The binder studied here, a nanobody, covers a patch of strands and an adjoining loop on an IrrE N-terminal-like domain-containing protein from Bacillales. All structures and effects on binding come from modelling, and none has been tested experimentally.

Target: MEWINDVIEKYIKKYKTNCPFELAKLLNIHVIFYDLPDEVDGMYYYTKRNKFIFINNKLSEFKQRFVCGHEIGHAELHTKISTPFLRSSTWFSVDRIEVEANYFATHLLLYNQEFENYETKIDILRENGIPYEMERFL

Starting nanobody: EVQLQESGGGLVQAGGSLRLSCAASGSIFSIIIAGWYRQAPGKQREVVAVIIGAEFILYVDSVKGRFTISRDNAKNTVYLQMNSLKPEDTAVYYCNVLLINGDFPEEWGKGTLVTVSS

Predicted starting complex, target first:
């Protein structure tokens, strides 16, 4: 997964932000909040060279940040693959493209965090709005 | 401003069918995402079905296999075909849309009442 860290470093140096919503704007990705079925957290949709990220309105702001980071992962690493984010399926997925998107979101949101300031990995995730299932990427 | 008009509701016996329509007007831009929602008396409005672009369709579990969402881009119209209707489907049905330029209706429409008798 170190190649994904290199991608994140490049974007942070170029765009000067780790905020997924700011980054999406700078990457010309359309972020849209919409009422989706409860089990759908978001979706990356690619059509006619346009990149769309749909985020479920019903999510908390912290979850929306993680979902946005996840869908940017698809937009930049898997550009031509449109995928829904199914809450229970995606967080535990072993599918390579979903694992890569989850890794991207986790390490984007944790960029510049000082791990020694936290007691546990779970504390790091909680304080940064990252699902605890992402501990496997730390 | 985008305006919506829902139609096609009515009274039907359990096991029957209805087709709802939602006409969107007030903009030149195409629909990128559309949804059908319903509100039963005393309950919160819930999502029923969502269509994204031309190819992605999402349903709440309770309607899978019975309801079909579709759209006609030329008419900026969204449909909900409801088959095998059950009394628990009784609700006011609303549509909502998002246009490719980010425009959306600021208020829900009046909806269309679907009543399913046992």
């Amino acid at each position: 997964m170190e190649w994904i860290n290199d991608v994140i470093e490049k974007y942070i140096k170029k765009y000067k932000t780790n905020c997924p919503f700011e980054l999406a704007k700078l990457l010309n990705i359309h972020v849209i909040f919409y009422d989706l079925p409860d089990e759908v957290d978001g979706m990356y949709y690619y059509t006619k060279r346009n990149k769309f990220i749909f985020i479920n309105n019903k999510l908390s702001e912290f979850k929306q940040r993680f979902v946005c980071g996840h869908e940017i992962g698809h937009a930049e690493l898997h550009t031509k693959i449109s995928t829904p984010f199914l809450r229970s399926s995606t967080w535990f997925s072993v599918d390579r493209i979903e694992v890569e998107a989850n890794y991207f979101a986790t390490h984007l949101l944790l960029y510049n965090q000082e791990f020694e300031n936290y007691e546990t990995k779970i504390d790091i995730l909680r304080e940064n709005g990252i699902p605890y299932e992402m501990e496997r990427f730390l | 401003e985008v305006q919506l008009q829902e139609s096609g509701g009515g009274l039907v016996q359990a096991g029957g069918s209805l087709r709802l329509s939602c006409a969107a007007s007030g903009s030149i831009f195409s629909i990128i995402i559309a949804g059908w929602y319903r509100q039963a008396p005393g309950k919160q409005r819930e999502v029923v079905a969502v269509i994204i672009g031309a190819e992605f369709i999402l349903y709440v579990d309770s309607v899978k296999g019975r309801f079909t969402i579709s759209r006609d881009n030329a008419k900026n119209t969204v449909y909900l075909q409801m088959n095998s209707l059950k009394p628990e489907d009784t609700a006011v049905y609303y549509c909502n849309v998002l246009l490719i330029n980010g425009d959306f209706p600021e208020e829900w429409g009046k909806g269309t009442l679907v009543t399913v008798s046992s």

Residues are numbered sequentially along each chain, without an antibody numbering scheme. Each mutant is compared with the reference, the best design up to that point.

## Ile52 to Arg

Problem: What happens when the binder's Ile52, in CDR2, becomes Arg?

Solution: Binding is predicted to weaken. Ile52 rests against target Met43, whereas the mutant finds no reliable pose. A long, charged side chain probably suits this nonpolar neighbour poorly.

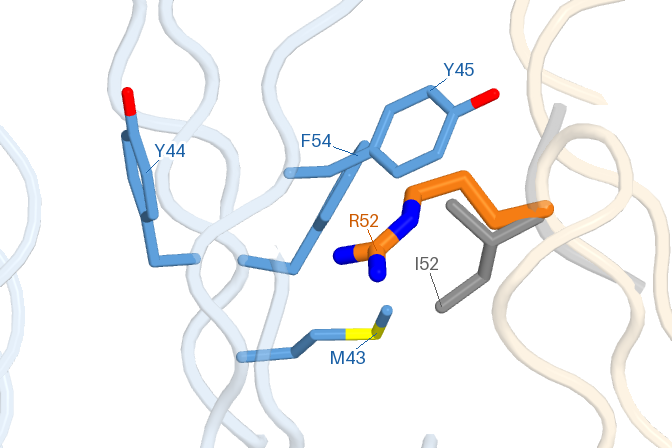
Ile52 to Arg, overlaid on the earlier pose, with the old side chain gray, the new one orange and target Met43, Tyr45 and Phe54 blue. These views use one predicted model apiece and draw its polar contacts as dashes; a bond that most other predictions lack is treated as absent in the text.

## Glu55 to Leu

Problem: How does the complex respond to changing CDR2's Glu55 to Leu?

Solution: The mutation is predicted to destabilize it. Glu55 has no consistent target partner, so contacts do not explain why the mutant's placement becomes uncertain.

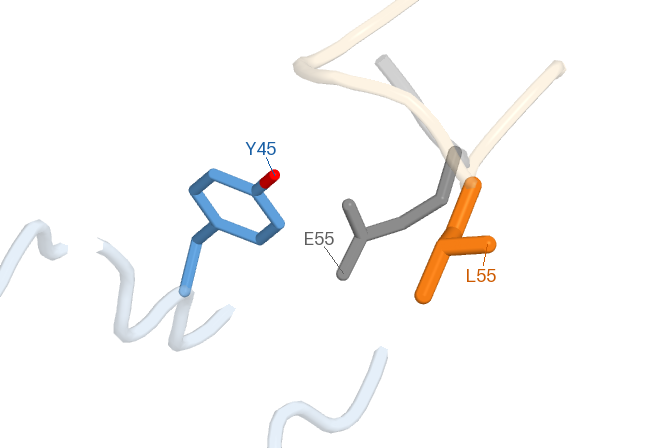
Glu55 to Leu near target Tyr45.

## Ile52 to Trp

Problem: Back in CDR2, what does Ile52 to Trp do?

Solution: The modelled interface deteriorates, and no dependable pose emerges. Trp is largely nonpolar but, like Arg, bigger than Ile, suggesting limited room beside target Met43.

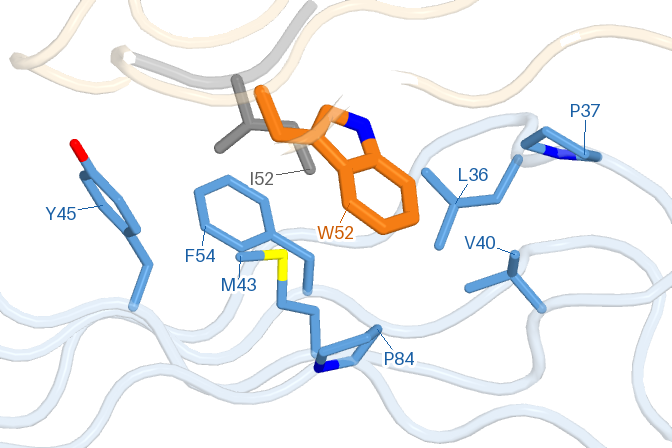
Ile52 to Trp among target Met43, Tyr45 and Phe54.

## Asn96 to Ser

Problem: What follows from Asn96 to Ser in the binder's CDR3?

Solution: Predicted binding strengthens greatly, and this mutant becomes the reference. Both residues only graze target Tyr34, but binder Phe104 gains contact with target His30. The smaller side chain may let CDR3 settle more closely against the target.

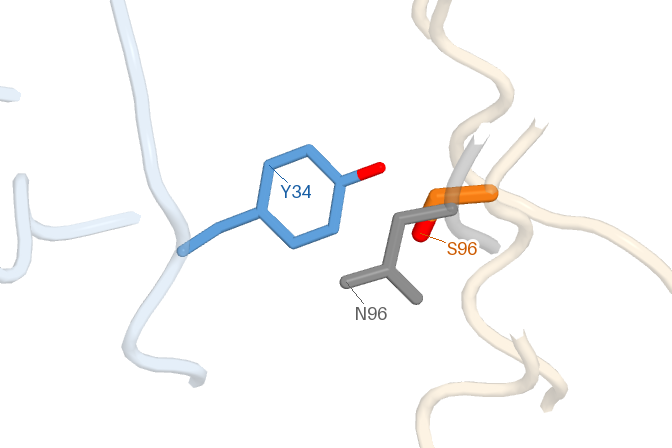
Asn96 to Ser beside target Tyr34.

## Ile32 to Trp

Problem: How does the binder fare with Ile32 to Trp in CDR1?

Solution: The complex is predicted to be strongly destabilized. Ile32 nestles against target Tyr45, Phe52 and Phe54, while the mutant cannot be placed with confidence. This aromatic cluster seems shaped for a compact side chain.

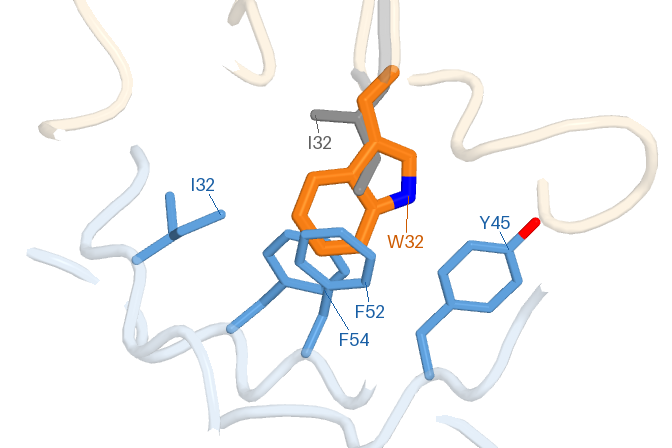
Ile32 to Trp, overlaid on the earlier pose, with target Tyr45, Phe52 and Phe54.

## Ile32 to Leu

Problem: And if the binder's Ile32 becomes Leu?

Solution: Binding is predicted to weaken. The nanobody adopts a different pose, in which Leu keeps target Phe54 but trades Tyr45 and Phe52 for Tyr34 and Met43. Leu and Ile are the same size, so the position of the branch appears to matter too.

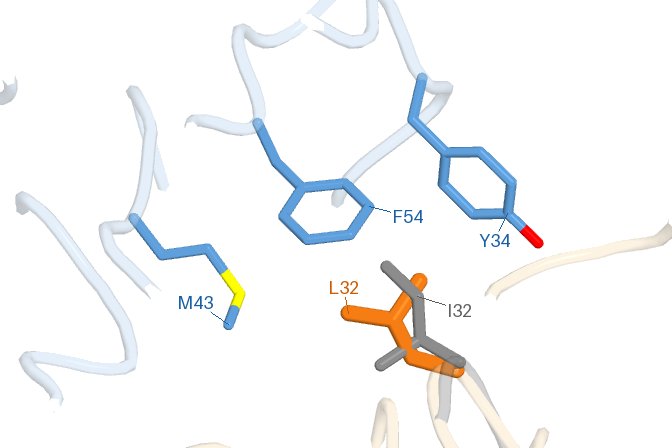
Ile32 to Leu, with the old binder overlaid on the new pose, near target Tyr34, Met43 and Phe54.

## Gly35 to Lys

Problem: What is the effect of Gly35 to Lys in CDR1?

Solution: The modelled interface deteriorates. Gly35 hardly reaches target Tyr34, while Lys lies against it and hydrogen-bonds to the backbone of target Asp35. However, the pose shifts. Despite other new contacts, binder Tyr37 loses its own bond to that backbone, and binder Val47 leaves target Pro37.

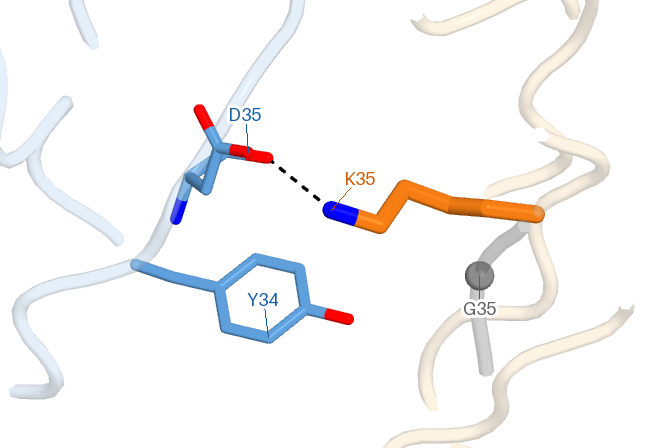
Gly35 to Lys beside target Tyr34 and Asp35.

## Gly35 to Leu

Problem: What does Gly35 to Leu do at the same binder position?

Solution: It is predicted to weaken binding sharply, leaving no trustworthy pose. Together with Lys, this suggests that glycine's lack of a side chain lets target Tyr34 and Asp35 approach closely.

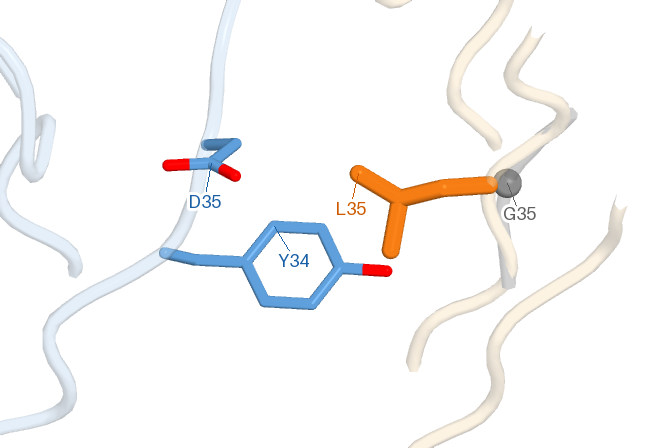
Gly35 to Leu, overlaid on the earlier pose, with target Tyr34 and Asp35.

## Ile33 to Val

Problem: How does Ile33 to Val, in CDR1, affect the complex?

Solution: The prediction is a less stable complex. Ile33 spans target Tyr34 and Phe54, but Val reaches only Phe54, and the pose shifts. One extra carbon seems necessary to bridge both rings.

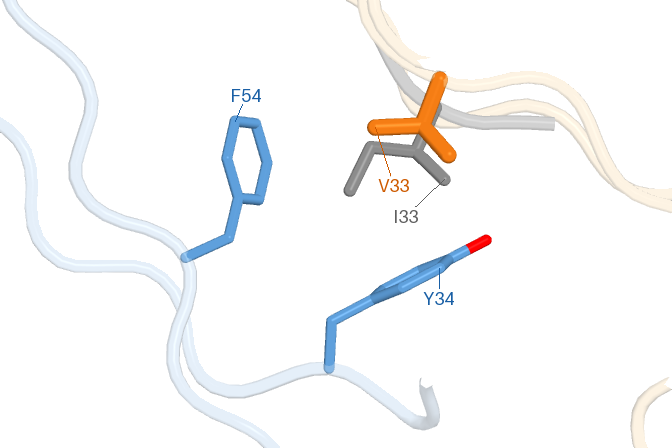
Ile33 to Val with target Tyr34 and Phe54.

## Phe56 to Leu

Problem: What happens when CDR2's Phe56 becomes Leu?

Solution: Predicted binding weakens. Phe56 touches target Met43, Tyr45, Ser82 and Phe85, of which Leu retains only Met43. The smaller side chain probably covers too little of this surface.

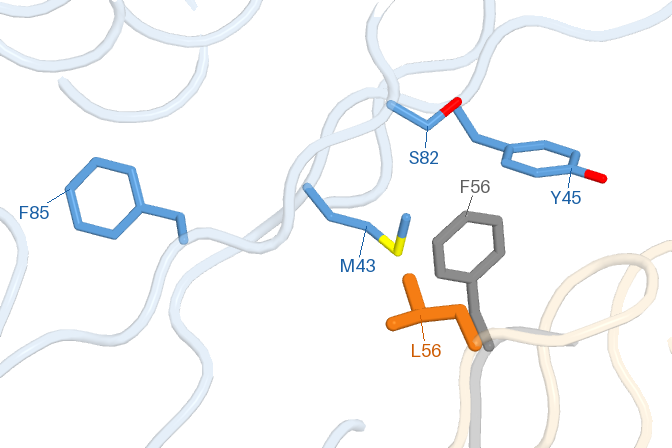
Phe56 to Leu with target Met43, Tyr45, Ser82 and Phe85.

## Ala54 to Glu

Problem: What comes of Ala54 to Glu in CDR2?

Solution: The mutation is predicted to stabilize the complex and joins Ser96 in the reference. Neither Ala nor Glu touches the target consistently, so contacts leave the gain unexplained.

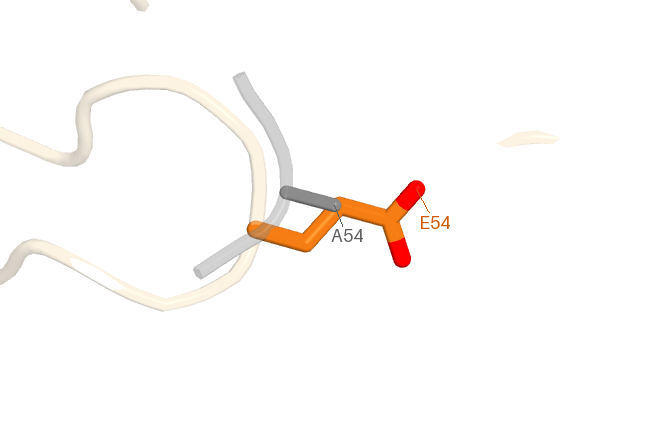
Ala54 to Glu, with no target residue close enough to be drawn.

## Ile100 to Tyr

Problem: How does the interface respond to Ile100 to Tyr in CDR3?

Solution: It deteriorates greatly in the model. Ile100 leans on target Phe52, whereas the mutant has no convincing pose. Two aromatic rings can pack well, but Tyr may be too bulky here.

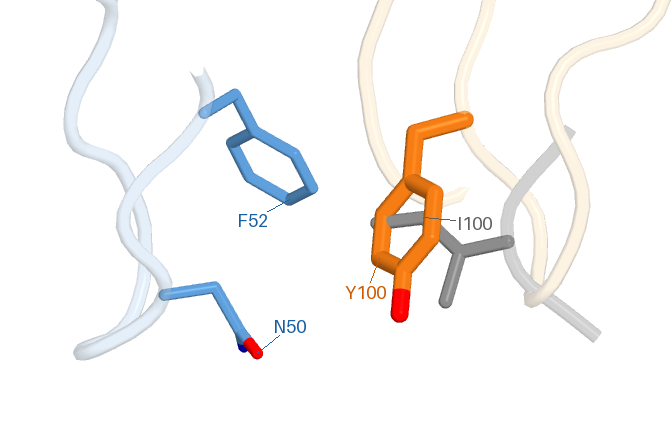
Ile100 to Tyr near target Asn50 and Phe52.

## Phe56 to Met

Problem: What if the binder's Phe56 becomes Met?

Solution: This is predicted to destabilize the complex. Like Leu, Met keeps target Met43 but loses Tyr45, Ser82 and Phe85. Binder Val47 also parts from target Asp35. A flexible nonpolar chain apparently cannot replace the ring's broad contact.

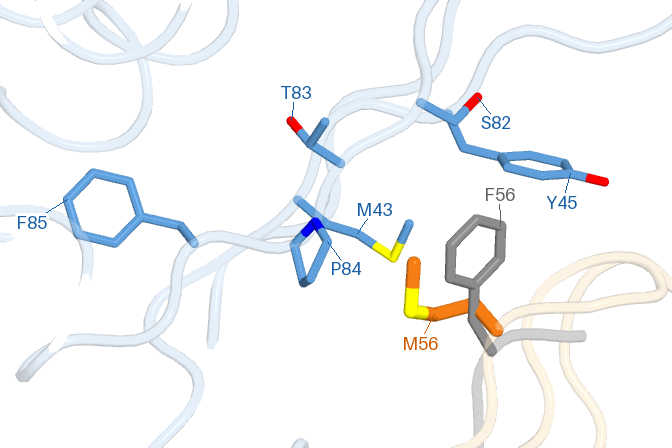
Phe56 to Met with target Met43, Tyr45, Ser82 and Phe85.

## Leu58 to Ala

Problem: What results from Leu58 to Ala in CDR2?

Solution: The modelled interface improves, and Ala58 is carried forward in the reference. Leu touches target Pro37, Val40 and Phe85, while Ala touches Pro37 and Glu39. Binder Val50 gains target Leu36 and Pro37, and binder Phe56 gains Val40, though it loses Tyr45 and some other contacts lapse. Removing bulk may let the target loop sit closer.

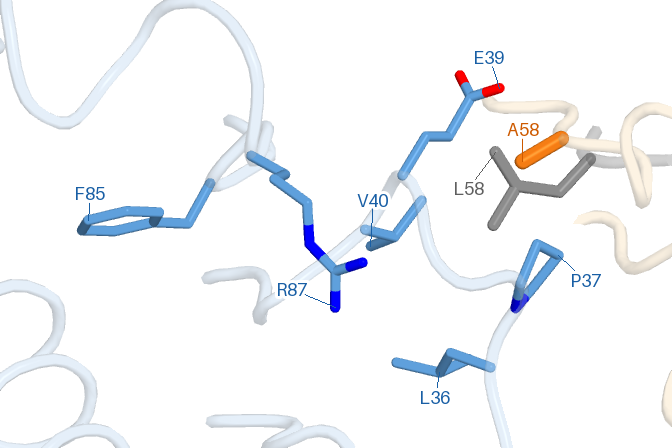
Leu58 to Ala with target Pro37, Glu39, Val40 and Phe85.

## Tyr59 to Pro

Problem: How does Tyr59 to Pro, in CDR2, affect binding?

Solution: Predicted binding is essentially unchanged, so the reference stays. Tyr only brushes target Pro37 and Glu39, and Pro brushes just Pro37. Binder Ala58 loses both partners, but binder Val60 gains target Pro37, and binder Asp61 no longer sits near the like-charged target Glu39. These changes may cancel.

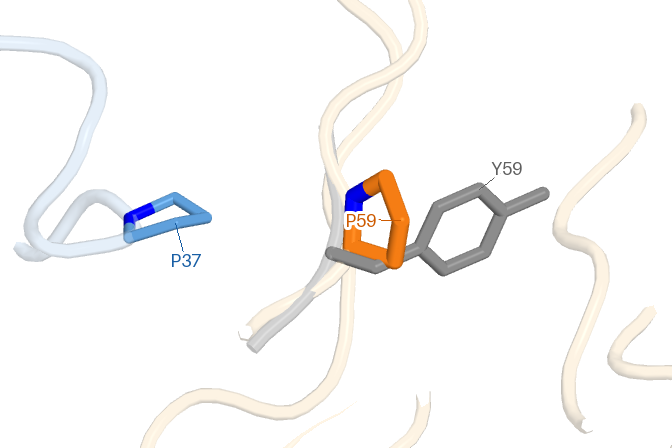
Tyr59 to Pro near target Pro37.

## Ile33 to Glu

Problem: What happens with Ile33 to Glu in CDR1?

Solution: A large destabilization is predicted, with no reliable pose. Glu puts a charge where Ile meets target Tyr34 and Phe54. Taken with Val, this suggests that the site needs both reach and nonpolar character.

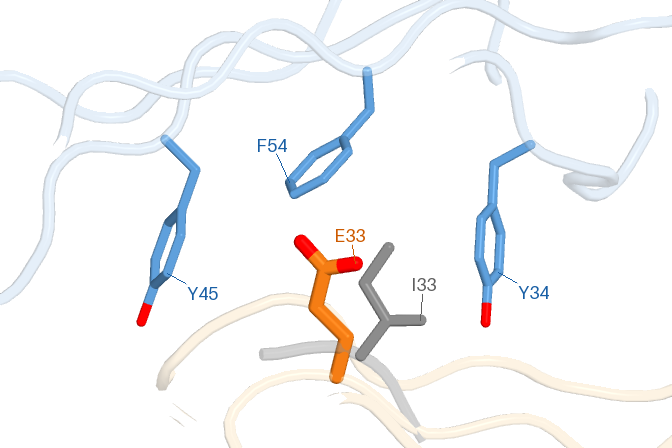
Ile33 to Glu, overlaid on the earlier pose, with target Tyr34, Tyr45 and Phe54.

## Tyr59 to Arg

Problem: What does Tyr59 to Arg do in CDR2?

Solution: Binding is predicted to weaken. Arg, like Tyr, only skims target Pro37 and Glu39. Elsewhere, binder Ser30 and Ser96 gain hydrogen bonds to target Lys48 and Tyr34, respectively. Yet binder Leu98 loses target Tyr34, and binder Phe104 loses target His30 and Phe52. The lost CDR3 packing may outweigh the gains.

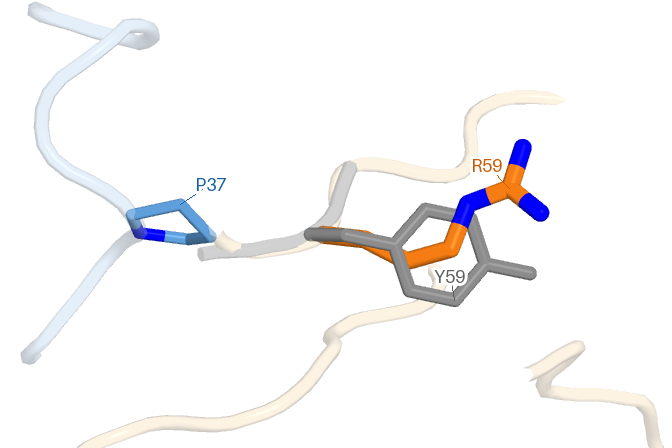
Tyr59 to Arg near target Pro37.

## Phe56 to Lys

Problem: How does the binder fare with Phe56 to Lys in CDR2?

Solution: The complex is predicted to be about as stable as before, and the reference stays. Phe56 now touches target Val40, Met43, Pro84 and Leu86. Lys lies along target Met43 and Phe85 and hydrogen-bonds to Ser82 and the Thr83 backbone. These bonds, unavailable to Leu or Met, may offset losing the ring, although those mutants came from earlier references.

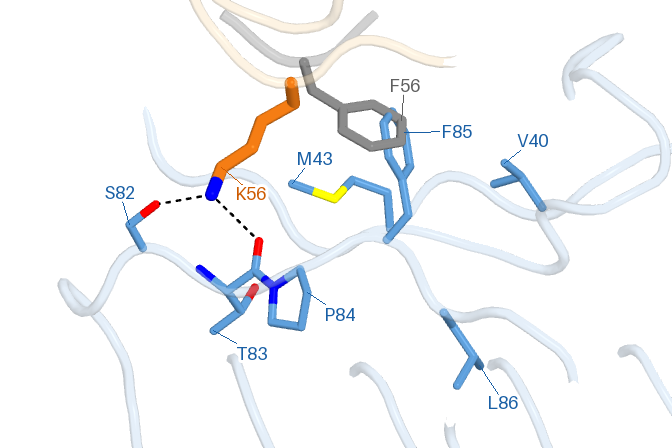
Phe56 to Lys with target Met43, Ser82, Thr83 and Phe85.

## What this target wants

The best design combines Asn96 to Ser, Ala54 to Glu and Leu58 to Ala. It has a confidently modelled interface and is predicted to bind far more strongly than the starting nanobody.

Final nanobody: EVQLQESGGGLVQAGGSLRLSCAASGSIFSIIIAGWYRQAPGKQREVVAVIIGEEFIAYVDSVKGRFTISRDNAKNTVYLQMNSLKPEDTAVYYCSVLLINGDFPEEWGKGTLVTVSS

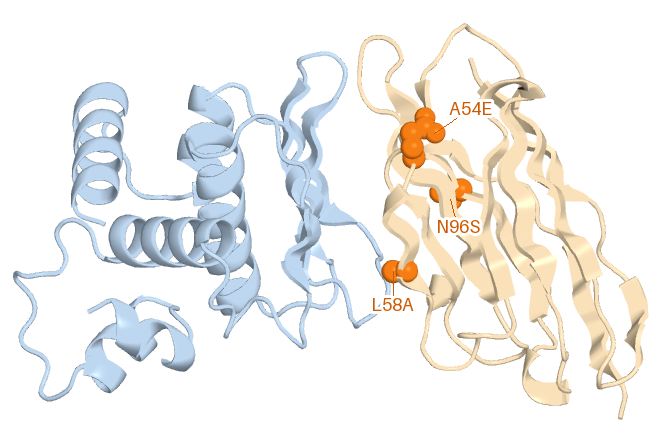
The final complex, with the target pale blue, the binder pale orange and the mutated side chains as orange spheres.

The predictions favor compact, branched, nonpolar side chains against the target's strands. Binder Ile32, Ile33, Ile52 and Ile100 together cover target Tyr34, Met43, Tyr45, Phe52 and Phe54, supported by binder Leu98 and Phe104. At binder position 56, the models prefer a broad ring, with a hydrogen-bonding Lys doing about as well.

Along the target loop, binder Val47 and Val50 meet Leu36 and Pro37, binder Tyr37 hydrogen-bonds to the Asp35 backbone, and binder Lys64 forms a salt bridge with Glu39. Small residues are favored at binder positions 35, 58 and 96, and Glu at 54 and 55, for reasons the contacts do not reveal.

The predictions argue against enlarging the binder's four interface isoleucines or Gly35, shortening Ile33, rebranching Ile32, placing charge at 33 or 52, and using Leu or Met at 56 or Arg at 59.